Q: What is the target, and where does the binder sit?

A: It is an N-acetyltransferase from Pseudomonas, or possibly one domain of it. The site is a largely hydrophobic surface of helices, bordered by strands and loops.

Q: The target sequence is MPIDPAALAISDEWERCPYPWRAVPEWKLKDPKGLDLALWHAQELCGLCYATPRRSRLRIKIILLEGQPTGTHPLKGLVAPLMLMAVRVYAQLLRCKVIQIERPEPGVVNYYQALGFEFDTAGCLVISADRF

The starting design, a 65-residue minibinder with two helices and a tail, is DRKEEFVRYFMELIKSVVKVFRKQTGRDLTNFDDLAAILFRENKDPNRIMFKKAMKLIEKGDFPY

Computed backbone of the complex, before any changes:
Amino acid sequence: MPIDPAALAISDEWERCPYPWRAVPEWKLKDPKGLDLALWHAQELCGLCYATPRRSRLRIKIILLEGQPTGTHPLKGLVAPLMLMAVRVYAQLLRCKVIQIERPEPGVVNYYQALGFEFDTAGCLVISADRF
Amino acid sequence: DRKEEFVRYFMELIKSVVKVFRKQTGRDLTNFDDLAAILFRENKDPNRIMFKKAMKLIEKGDFPY
């Protein structure tokens, strides 16, 4: 599902960071290749992701990825794996080489590394988008 | 259980990915072979490897979201 006004309204109630999701409509106007994903279980919003390819076409950057902050939502533990694999498919379709997370939250770094992400020399987490 | 749930939601997300790609390129990915080639080509495919790693972490319940 795209990030629609209903998803944006629900994201306002998430405690992590005020209003980063409200910028997504404006970012998409500037970059139509931006990928906005909302993950719903029935009528409950479980996760949001926004990723955009860089102009070099060498990498796709995950700008925002957030799961519902409650510990009991129906898709807990699935949000980041689902979003990361969906972004990887998009990167492959666009022939990007790398998926990048610039400012990974410290609490989830080990999980990303277990999925195959590694730090680059600039301190970003990256994984190859290529098949090899 | 969680594997079937993951695959179901993954395919829903892929529908959204395909829609964005169609808008940007004018190309149609209705050919299932193209989509299958990207997602589940072979046992050593990096997408299947990442899927297997994800399922192990999900089954342990370690990821915060």

How are mutations judged?

A: Each step alters the binder and is compared with the current lead, initially the starting design. All structures and binding effects here are predictions, not measurements.

Q: What does Leu57Ile do?

A: Predicted binding is unchanged. Either isomer packs against the target's Ala114 and Leu115, so branching seems to matter little here. The current lead stays.

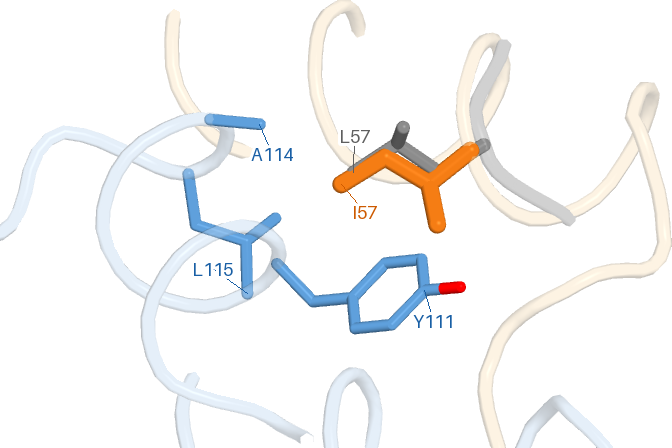
Leu57Ile beside target Tyr111, Ala114 and Leu115, with the old side chain gray, the new one orange and target residues blue. These views use one predicted model apiece and draw its polar contacts as dashes; the discussion ignores those that don't recur across predictions.

Q: And Val17Ile with Glu42Ala?

A: The pair is predicted to be harmless, but is not kept. On the first helix, Ile17 retains valine's contacts with target Leu35, Ala86 and Tyr90 and adds Val89. On the second, Ala42 only grazes the target, where glutamate had no steady contact.

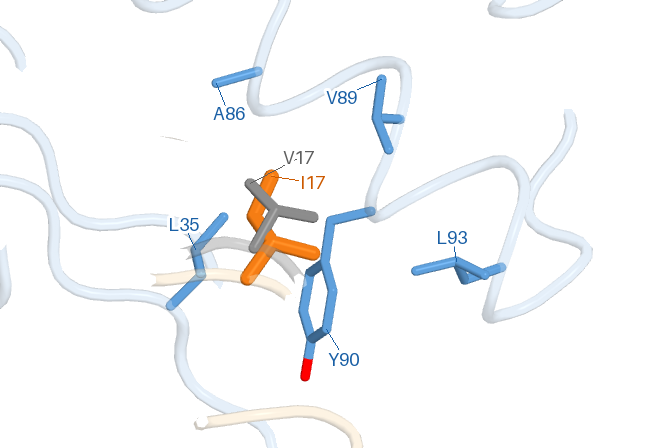
Val17Ile with target Leu35, Ala86, Val89, Tyr90 and Leu93.

Q: What about Leu13Phe and Ile58Arg?

A: Predicted binding is weaker, and both are dropped. Leu13 nestles among target Leu37, Leu39, Leu82, Met83 and Ala86, whereas Phe13 finds no steady contact and the binder shifts. Arg58 loses target Pro81 but hydrogen-bonds to the Lys76 backbone. The ring may be too bulky, though either mutation could be responsible.

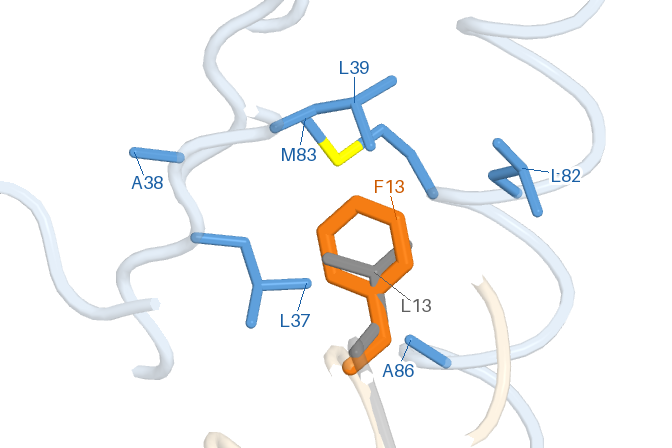
Leu13Phe near target Leu37, Leu39, Leu82, Met83 and Ala86.

Q: How do Tyr9Ile and Arg41Ala fare?

A: They leave predicted binding unchanged, so the current lead stands. Ile9 keeps target Leu75 and Leu82 but loses Leu39 and the hydrogen bond to His41. The binder's Glu5 now bonds to that histidine, perhaps compensating. Binder position 41 has no steady contact either way.

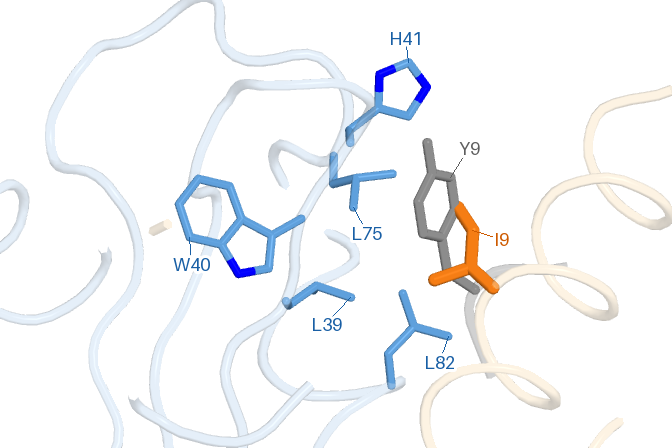
Tyr9Ile with target Leu39, Trp40, His41, Leu75 and Leu82.

Q: What comes of Ile14Lys with Ala37Ser?

A: They are predicted to destabilize the complex and are discarded. Ile14 rests on target Val89, which lysine only brushes. A charge plausibly suits that nonpolar spot poorly, but Ser37, despite making no steady contact, could also weaken its own helix.

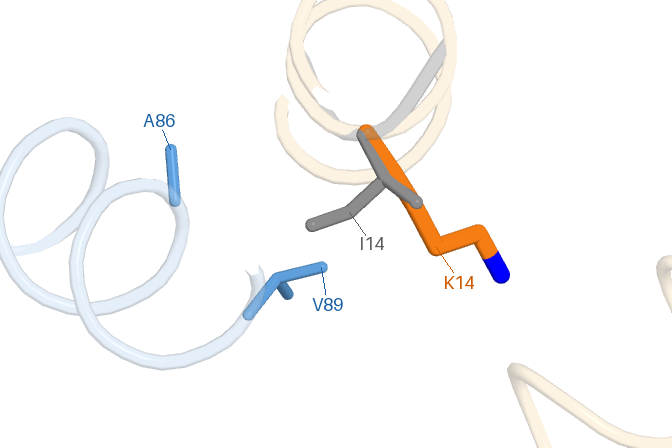
Ile14Lys beside target Ala86 and Val89.

Q: And Leu29Met?

A: It is predicted to be harmless, with no gain to keep. From the loop between the helices, methionine covers target Leu93 as leucine does, and both are similarly hydrophobic.

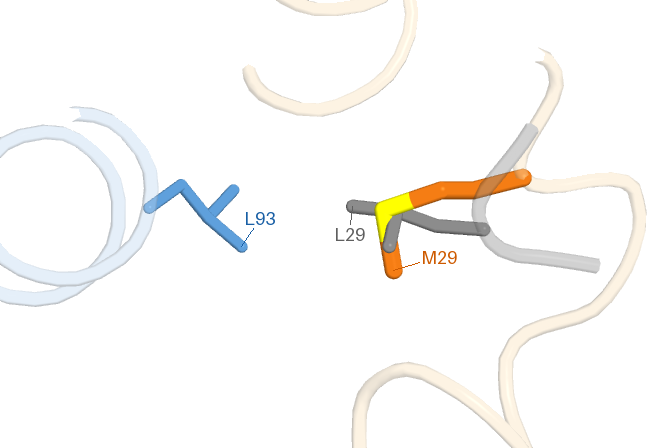
Leu29Met beside target Leu93.

Q: What happens with Phe6Tyr and Phe10Lys?

A: Predicted binding is greatly reduced, and neither stays. The original rings cover target Pro81, Leu82, Met85 and Val89. Now the binder shifts, Tyr6 lands on target Val89 and Leu93, and Lys10 has no steady partner. Adding a hydroxyl and a charge probably disfavors burial on this oily patch, though their shares cannot be separated.

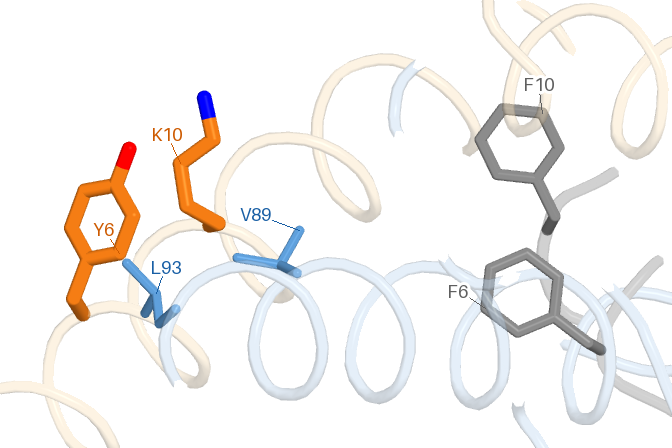
Phe6Tyr and Phe10Lys near target Val89 and Leu93, with the old binder laid onto the new pose.

Q: How about Glu42Thr with Lys53Tyr?

A: Predicted binding is unchanged, as is the current lead. Tyrosine's ring meets target Leu115 just as lysine does, and position 42 remains without steady contact.

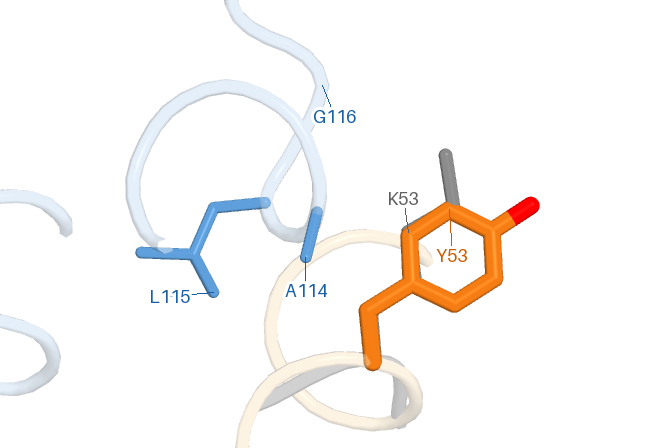
Lys53Tyr with target Ala114, Leu115 and Gly116.

Q: What do Arg2Ile and Phe6Ala do?

A: The pair is predicted to be harmful and is set aside. Ile2 keeps target Leu78 but loses the hydrogen bond to the Lys76 backbone. Ala6 hardly reaches target Leu82 and abandons Pro81 and Met85. That bond also vanishes in harmless steps, making the missing ring the likelier cause.

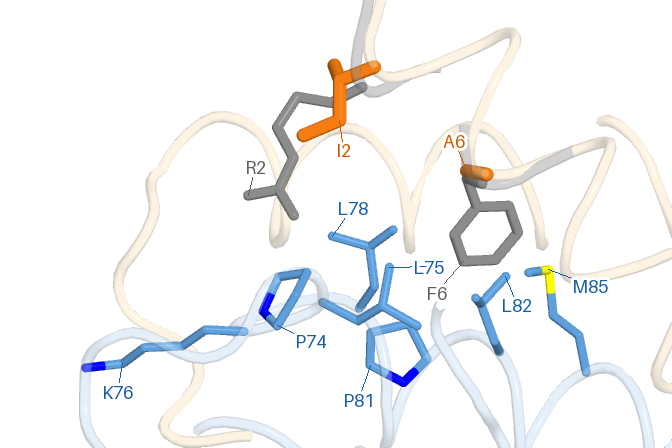
Phe6Ala and Arg2Ile with target Lys76, Leu78, Pro81, Leu82 and Met85.

Q: And Arg41Asp together with Leu57Ile?

A: Predicted binding is unchanged, so neither is adopted. Ile57 again sits on target Ala114 and Leu115. Reversing the charge at binder position 41 seems tolerated, probably because it makes no steady target contact.

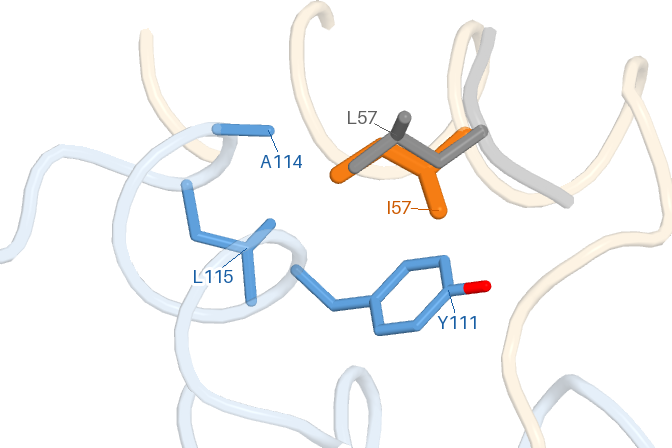
Leu57Ile against target Tyr111, Ala114 and Leu115.

Q: What about Ser16Thr with Leu57Phe?

A: Predicted binding is reduced, and the current lead stays. Thr16 preserves the hydrogen bond to the backbone of target Met1 and adds packing on Met1, Pro2 and Leu37. Phe57 trades target Leu115 for Tyr111, while the binder's Phe51 leaves Met85. The larger ring may disturb the second helix's fit, but neither mutation is tested alone.

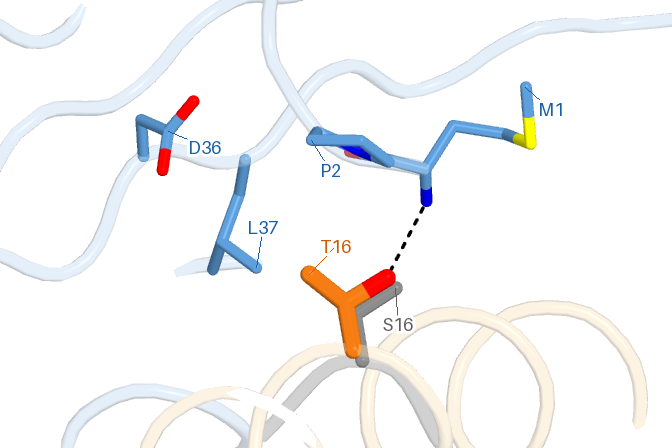
Ser16Thr with target Met1, Pro2, Asp36 and Leu37.

Q: How do Tyr9His and Phe21Tyr fare?

A: They are predicted to stabilize the complex, and both enter the current lead. His9 keeps tyrosine's contacts, adds packing on target His41 and hydrogen-bonds to the Trp40 backbone. A compact polar ring may suit this strand edge. Tyr21 lies on target Leu93 and Leu94 as before, while the binder's Gln24 gains a bond to Tyr90. The credit belongs to the pair.

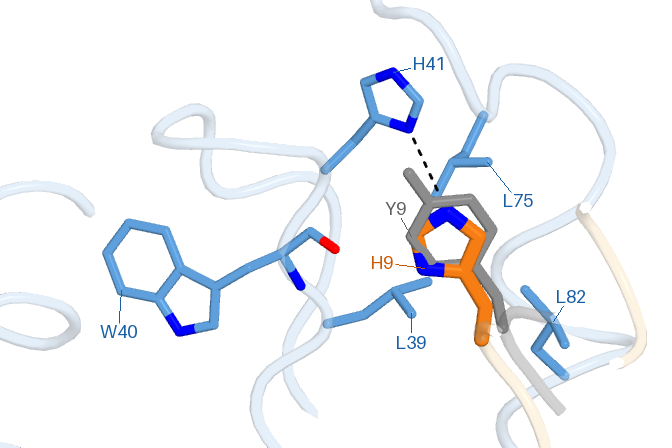
Tyr9His with target Leu39, Trp40, His41, Leu75 and Leu82.

Q: What does Phe63Gly do?

A: It is predicted to be harmful, so Phe63 stays. This tail residue packs on target Lys76, Gly77 and Tyr111, and glycine retains only glancing contact. Losing the ring presumably uncovers that surface and loosens the tail.

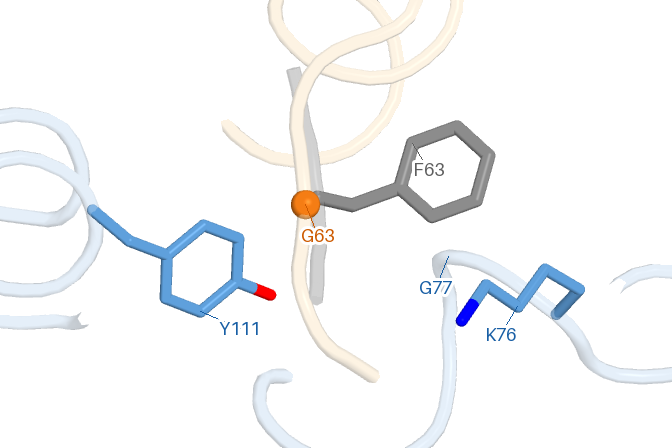
Phe63Gly with target Lys76, Gly77 and Tyr111.

Q: And Pro46Ala?

A: Predicted binding is improved, and Ala46 joins the current lead. Proline packs against target Arg88, whereas alanine only skims Met85, Arg88 and Phe132, so the local contacts do not explain the gain. Restoring a backbone amide hydrogen may let the second helix settle more comfortably.

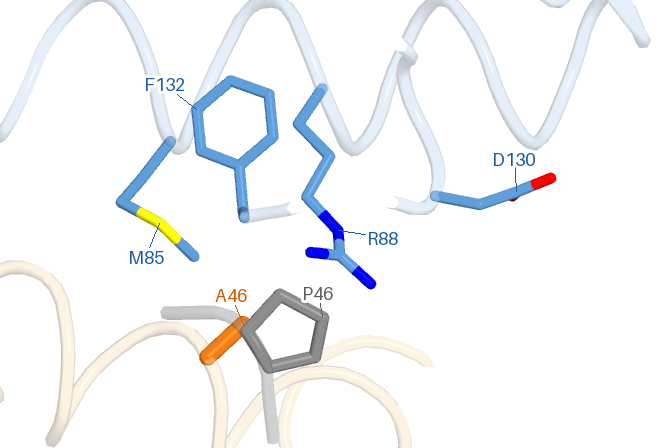
Pro46Ala with target Met85, Arg88, Asp130 and Phe132.

Q: What follows from Leu39Met and Tyr65Ile?

A: Together they are predicted to be harmless, and are not carried forward. Met39 keeps target Val89 and Leu93 and adds Gln92. At the tail's end, Ile65 loses hydrogen bonds to target His73, Gly77 and Tyr112, but forms backbone bonds with Val79 and Ala80, which may compensate.

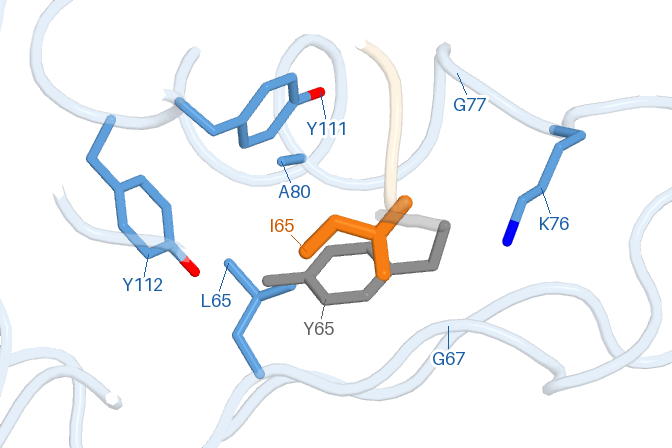
Tyr65Ile near target Leu65, Gly67, Ala80, Tyr111 and Tyr112.

Q: And Tyr65Ile with Val17Ala?

A: Predicted binding is much weaker, so both are rejected. Ala17 still meets target Leu35 and Tyr90 but loses Ala86 and Val89. Ile65 packs on target Gly67 and Ala80, this time without hydrogen bonds. Its earlier tolerance points toward a cavity at position 17, though the tail may contribute.

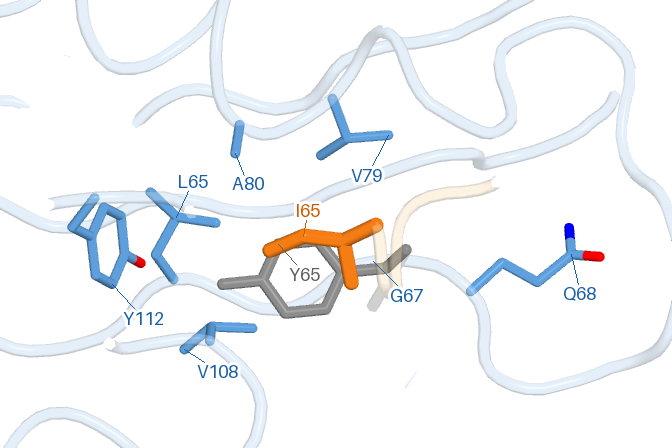
Tyr65Ile near target Leu65, Gly67, Val79, Ala80 and Tyr112.

Q: How about Ala46Glu with Tyr65Phe?

A: Predicted binding is unchanged, and the current lead remains. Glu46 forms a salt bridge with target Arg88. Phe65 keeps tyrosine's packing and its backbone bond to target Gly77, but loses the bonds to His73 and Tyr112. These effects may cancel, or each may be small.

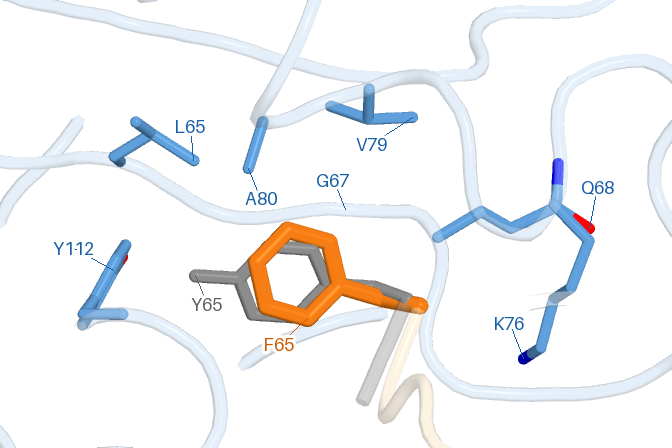
Tyr65Phe near target Leu65, Gly67, Val79, Ala80 and Tyr112.

Q: What do Ile14Val and Gln24Met do?

A: They are predicted to be harmless and are not retained. Val14 packs on target Val89, which Ile14 only grazes in the current lead. Met24 keeps target Lys33 and exchanges the hydrogen bond to Tyr90 for packing on Leu94, apparently an even trade.

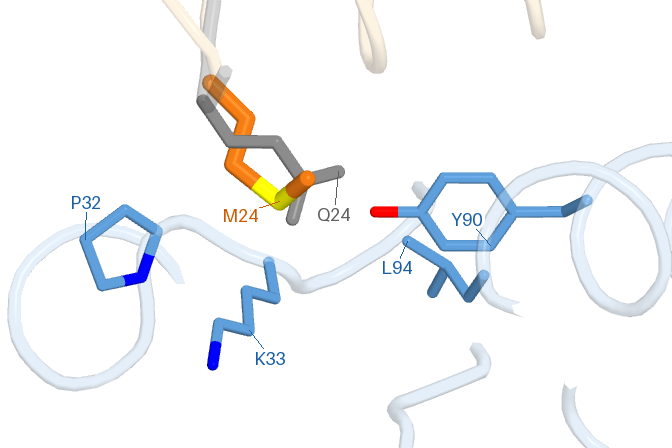
Gln24Met with target Pro32, Lys33, Tyr90 and Leu94.

Q: Which design comes out best?

A: The one carrying Tyr9His, Phe21Tyr and Pro46Ala. Its predicted binding is much stronger than the starting design's, and its interface is modelled with confidence.

Its sequence is DRKEEFVRHFMELIKSVVKVYRKQTGRDLTNFDDLAAILFRENKDANRIMFKKAMKLIEKGDFPY

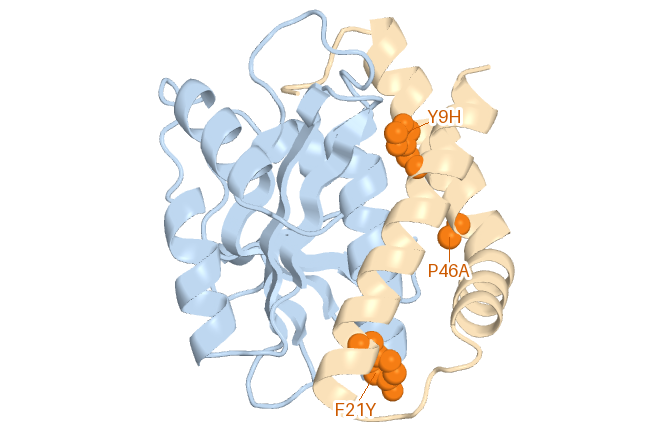
The final complex, with the target pale blue, the binder pale orange and side chains that differ from the start as orange spheres.

Q: What does this target want from a binder?

A: The predictions favor a well-fitted hydrophobic face on the first helix: phenylalanine at 6 and 10, leucine at 13 and valine or isoleucine at 17, covering the target's helical stretch from Pro81 to Tyr90. They also favor His9 against target His41, in combination with Tyr21 on Leu93 and Leu94.

On the second helix, they favor alanine over proline at 46, and leucine or isoleucine at 57 against target Ala114 and Leu115. The tail needs Phe63's ring by target Tyr111, while Tyr65 appears more replaceable. Binder positions 41 and 42 tolerate variety.

The clearest thing to avoid is stripping the ring from 63. Paired mutations also caution against alanine at 6 or 17, a hydroxyl at 6, lysine at 10 or 14, and bulky rings at 13 or 57, although some of that blame may lie with their partners.